# Designing a minibinder for an ArsR family regulator

A phenylalanine sits on a helix near the target's C-terminus, offering a broad, greasy ring for a binder to cover. The target was an ArsR family transcriptional regulator from Haloferacales, possibly just one domain of it, and the binder had 85 residues arranged in three helices. All structures and binding effects here came from model predictions, and experiments might tell a different story.

Target sequence: MTGKQESMSTGDRDTDEELVSLLDDRYAREILVETREEPRSADALSEACDASASTIYRRIERLRKHDLLEGQQRLDPDGHHYEVYAARLRKVTIELTPDGFTVTVDCEEDEETAADRFTSLYEELSGT

Starting binder: SLRRRLERVLERLVAVLDQVKEQMRRQEEEGEPKVLDVREARRVLKKAYTDFVRFERKGRRSDRDYRRLISLLERYIREFRRLLQ

Here is the predicted structure of the unmutated complex.
């Protein structure tokens, strides 16, 4: 069992507009696809999406603001930190109701992965 | 899939590393012989983590990349098990 699914209704018109605009963005969609099955660093995403680092980072910021993408810290063997990103988004539902459009976002609940634990054990057990 | 296979190997590695951590603790508490070579364990750990980070930072990962990392991690698991004996 990988974790619990989380469902959220935004309910806020400005937030719904920002979310729809973000999902219309080609790079935001590509980042979500590339991080759906496994975490990716910004450098890896830049290569996979054939986009500049600044382009990737701007979309990462927007995706994280809306809780659609999650970042995790990694430590390289030389002691420098970097981040990897994993998509939280599973489904977006847009429904026309008597009160107007509603947007519902279903996201994967965040749980510690084996990779997260490996990083923690490296930090704990390494002498350097 | 290869992704799931890698995840399972990582889980096995973590389990072995938890055993290494526990053995290090027991040796520090005294009364236990220094069975585990801590310096060698740390050397193997750095190698394993370096290979993992190199894989994680690749923009495109082929089936060959997955199989290579899985194979390397399986070897590291065997090395840790040997050190725990």

That phenylalanine, target F118, lay against the binder's first two helices. Elsewhere the binder reached the target's strands, around L75 and Y82, and its loop around R40. Each variant was compared with the parent sequence, meaning the best design up to that point.

## The helices around F118

The first variant, L17I in helix 1, was predicted to be harmless. Isoleucine has leucine's size but branches closer to the backbone, and it touched the same target residues, F118 and L121. With no gain, the parent sequence stayed.

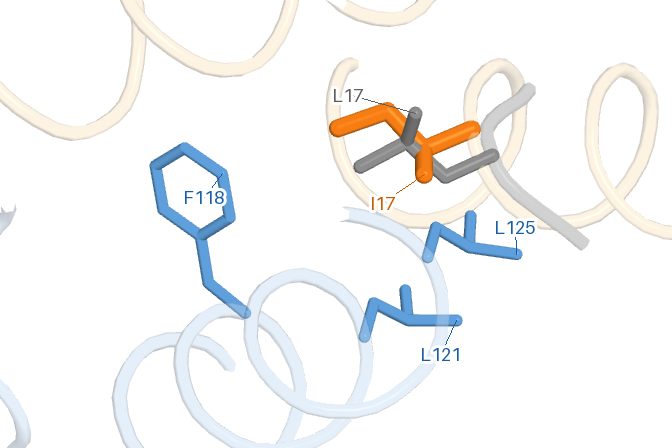
L17I near target F118, L121 and L125, with the old side chain in gray, the new one in orange and target residues in blue. Throughout, dashed lines are the polar contacts of just the one model drawn; some don't hold up in repeat predictions, and the text doesn't count them.

Y49F, in helix 2, also made no predicted difference and was not kept. The tyrosine had rested against target L75, F118, T119 and Y122, hydrogen-bonding to T119 and the L75 backbone. Phenylalanine gave up those bonds but kept the packing and added target D76 and P77, suggesting that the ring mattered more than its hydroxyl.

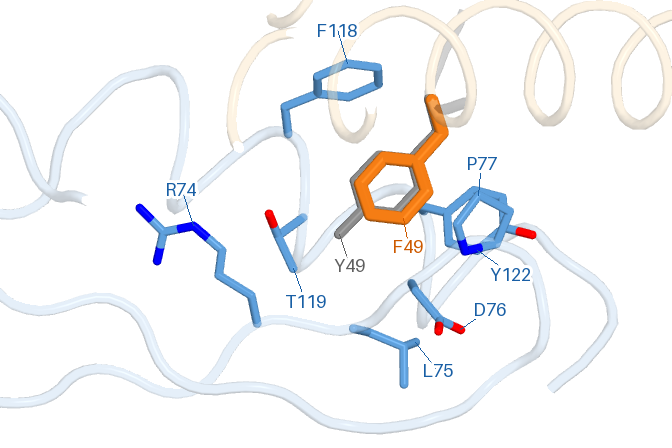
Y49F with target R74, L75, D76, P77, F118, T119 and Y122.

## The margins of the interface

The prediction for K34P was neutral. Proline stiffens a backbone, but in this binder loop neither it nor lysine made lasting contact with the target. Lysine stayed.

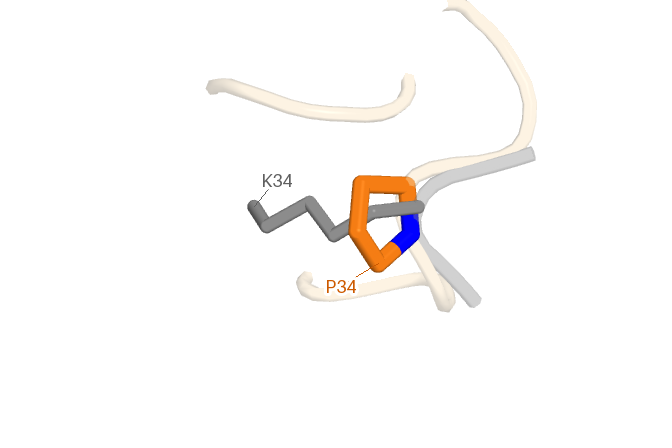
K34P, with no target residue close enough to draw.

Q27E was likewise predicted to be harmless and was left behind. It added a negative charge to helix 1, where both side chains stood clear of the target.

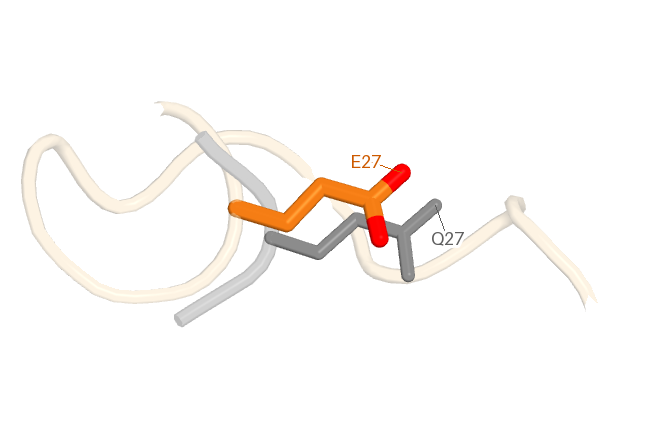
Q27E, with no target residue near enough to show.

Reversing a charge with R3E left predicted binding about the same. At the start of helix 1, arginine had leaned on target E37 and formed a salt bridge with target E38, which glutamate only grazed. The bridge seemed dispensable, though the parent sequence kept its arginine.

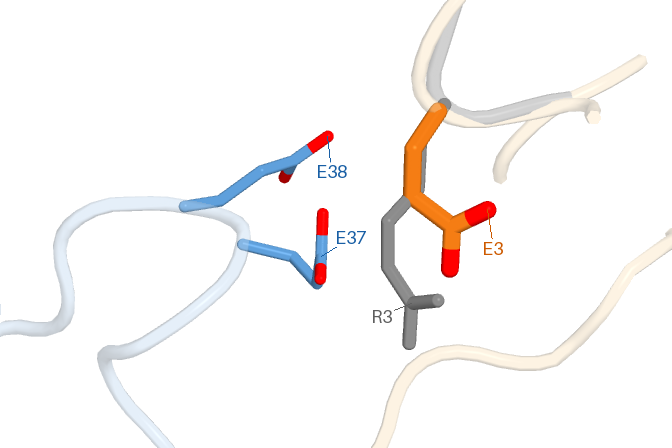
R3E beside target E37 and E38.

## The surface from R40 to Y82

G59V, in the loop after helix 2, was predicted to be helpful. Valine preserved glycine's backbone hydrogen bond to target R40 and added a side chain that settled against target A44 and E47. Binder K58 and R60 lost their contacts with target R40 and A48, respectively, but the new nonpolar packing apparently outweighed that. V59 joined the parent sequence.

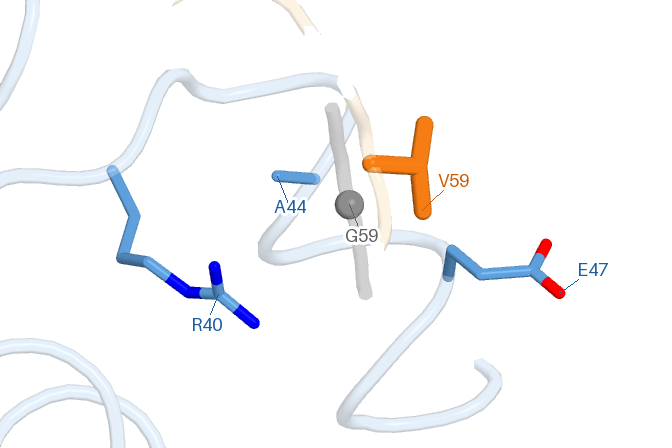
G59V with target R40, A44 and E47.

Next came Q23E/R57Y, a pair predicted to help. Position 23, in helix 1, had no stable target contact either way. At the end of helix 2, binder R57 had formed a salt bridge with target D76 and lain against Y82. Tyrosine still met Y82 but traded the bridge for contact with target S41 and D43, including a hydrogen bond to D43. That made R57Y the likelier contributor, although neither mutation was tested alone. Both were carried forward.

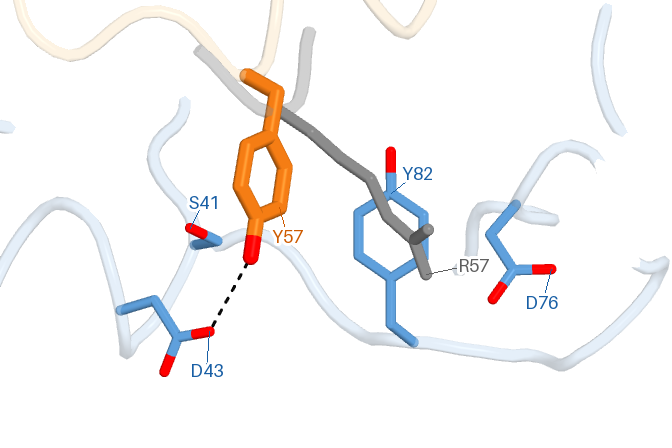
R57Y with target S41, D43, D76 and Y82.

## In and around the helical face

L17I was tried again on the updated parent sequence, and was predicted to be very harmful. Isoleucine still touched target F118 and L121, while binder M24 lost a recently acquired contact with target L125. The contacts did little to explain so large a drop, but the same mutation had fared differently in a different background. Leucine stayed.

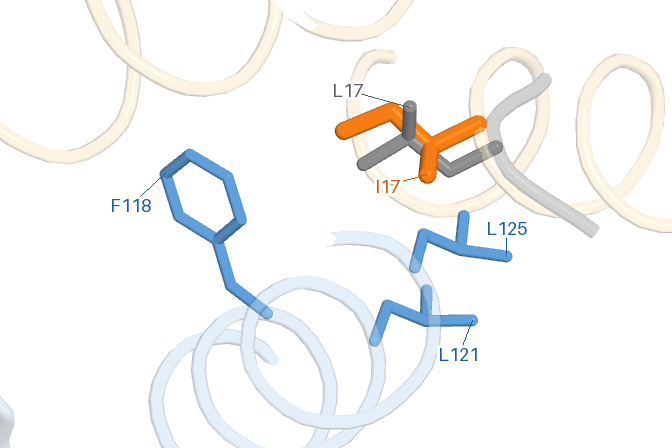
L17I in the updated binder, with target F118, L121 and L125.

A large predicted loss followed from A48W in helix 2. Alanine had only brushed target F118, and tryptophan found no consistent partner on the target. Binder Y49 also lost its hydrogen bond to the target's L75 backbone, and binder Y57 slipped off target S41. The bulky ring may have disturbed the seating of the helix, and it was dropped.

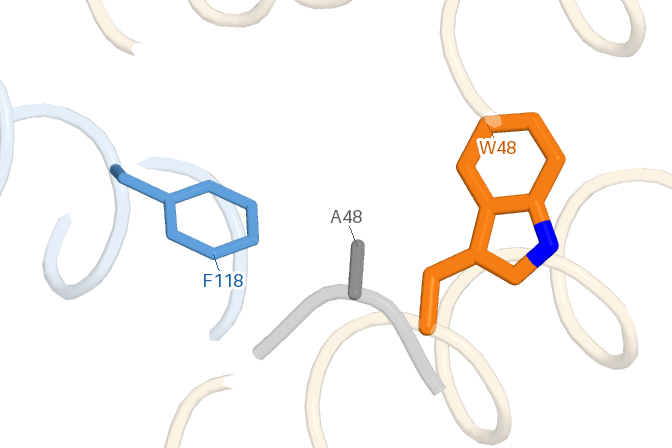
A48W near target F118.

A41F, earlier in helix 2, was also predicted to be very harmful and was discarded. Alanine had made no sustained target contact, and with phenylalanine the binder could not be placed reliably on the target. Crowding within the binder was one possible cause, but there were no trustworthy contacts to check.

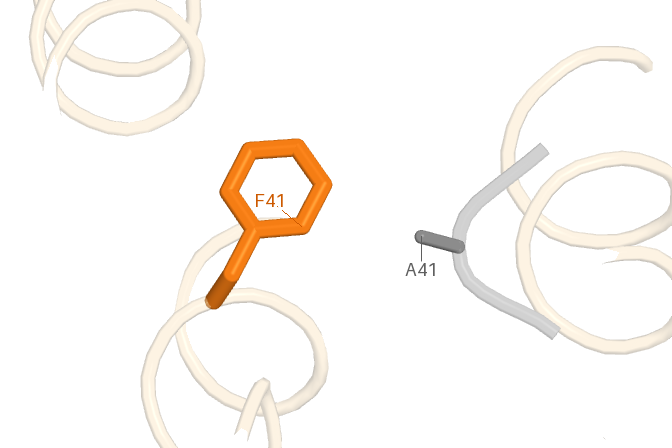
A41F laid onto the earlier design's position, with no target residue close enough to draw.

The binder's V38E came out as helpful in the prediction and entered the parent sequence. Neither side chain at this helix 2 position held a target contact, and binder M24 lost its contact with target L125, so the interface offered no explanation. Glutamate generally suits helices and water better than valine does, which might have benefited the binder's own fold.

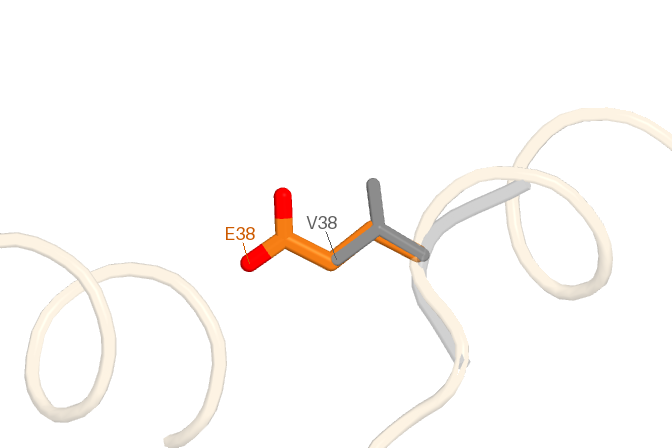
Binder V38E, with no target residue within drawing range.

For R54Y, further along helix 2, the predicted effect was strongly harmful. Tyrosine pressed against target P77, which arginine had only skimmed. However, binder Y57 lost both its contact with target S41 and its hydrogen bond to D43, and binder E56 no longer rested on target R74. The new contact seemed to come at its neighbors' expense, so arginine stayed.

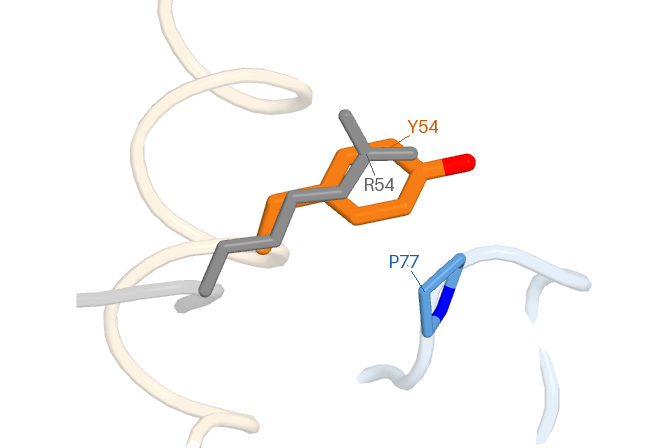
R54Y next to target P77.

L17F was predicted to be harmless. The larger ring in helix 1 touched target L125 instead of F118, while binder L45 picked up contact with F118 and binder D18 lost its salt bridge to target R117. These changes may have roughly canceled, and the parent sequence was unchanged.

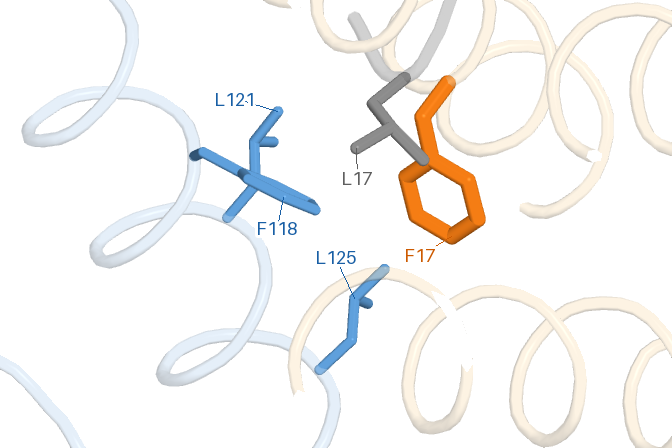
L17F with target F118, L121 and L125.

## Where helix and loop meet the target's strands

Together, Q27E/R61H were predicted to be very harmful. Position 27 again stayed clear of the target. In the binder's loop, R61 had formed a salt bridge with target E38 despite the like charge of target R40 nearby. The shorter, mostly neutral histidine met target S41 and Y82 instead. Farther away, binder Y49 lost target L75 and binder L10 lost target F118. Q27E alone had been harmless in an earlier background, pointing toward R61H without proving it responsible. Neither was kept.

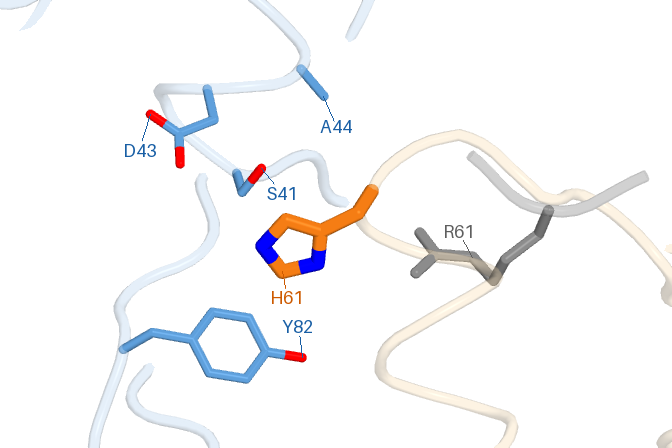
R61H with target S41, D43, A44 and Y82, the old binder overlaid on the new arrangement.

Y49W carried a heavy predicted penalty and was rejected. Tryptophan still lay against target F118, T119 and Y122, but lost L75 and both of tyrosine's hydrogen bonds. Binder Y57 also came away from target S41 and D43. Since phenylalanine had managed without those bonds at position 49, the larger ring's fit was the more plausible problem.

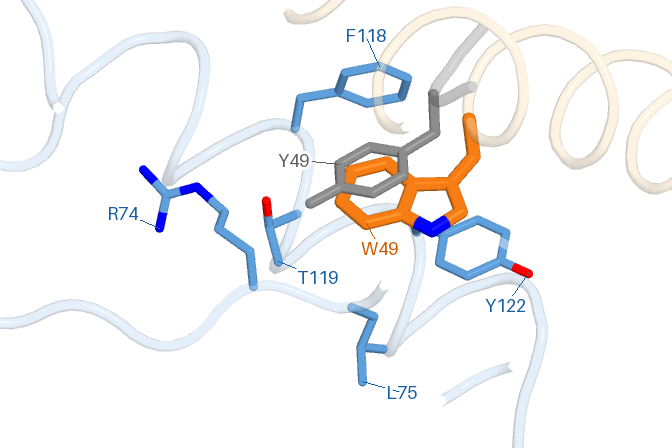
Y49W with target R74, L75, F118, T119 and Y122.

L10M/Y57F was predicted to be harmful, so the parent sequence stood. In helix 1, methionine kept leucine's contact with target F118 and extended to A114 and A115. Phenylalanine at binder position 57 retained target S41 and Y82 but had no hydroxyl to offer D43. That missing bond was a reasonable suspect, although the two effects could not be separated.

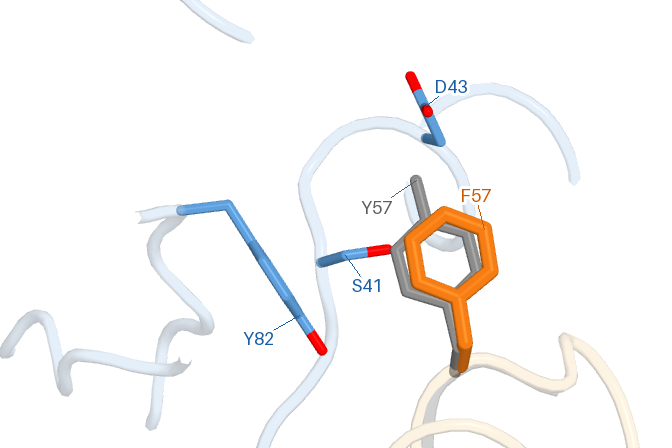
Y57F with target S41, D43 and Y82.

## What this target wants from a binder

The best design carried Q23E/V38E/R57Y/G59V. It was predicted to bind far better than the starting binder, with a confidently modeled interface.

Final binder: SLRRRLERVLERLVAVLDQVKEEMRRQEEEGEPKVLDEREARRVLKKAYTDFVRFEYKVRRSDRDYRRLISLLERYIREFRRLLQ

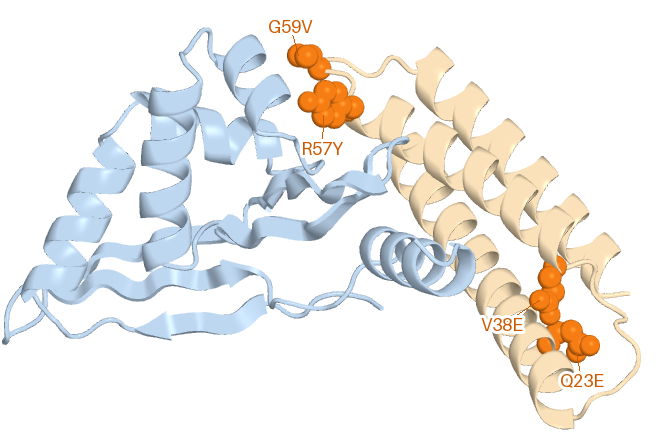
The final complex, with the target in pale blue, the binder in pale orange and side chains that differ from the start as orange spheres.

The predictions favored a nonpolar cover for target F118, supplied by binder L10, L13, V14, L17, Y49 and F52, with binder L45 against target Y122 and L125. Position 49 suited tyrosine or phenylalanine. Leucine was the dependable choice at 17, where phenylalanine was tolerated and isoleucine depended on the background.

Around target R40 to E47, they favored valine at binder position 59 and, on the evidence of paired mutations, a tyrosine at 57 able to bond with target D43 and an arginine at 61 facing target E38. Away from the target, glutamate beat valine at binder position 38. Binder D18, K21 and E56 formed salt bridges with target R117, E124 and R74, though the D18 bridge could be lost without a net cost.

Above all, the predictions argued against extra bulk along helix 2: phenylalanine at 41, tryptophan at 48 or 49, and tyrosine at 54 each brought a large loss.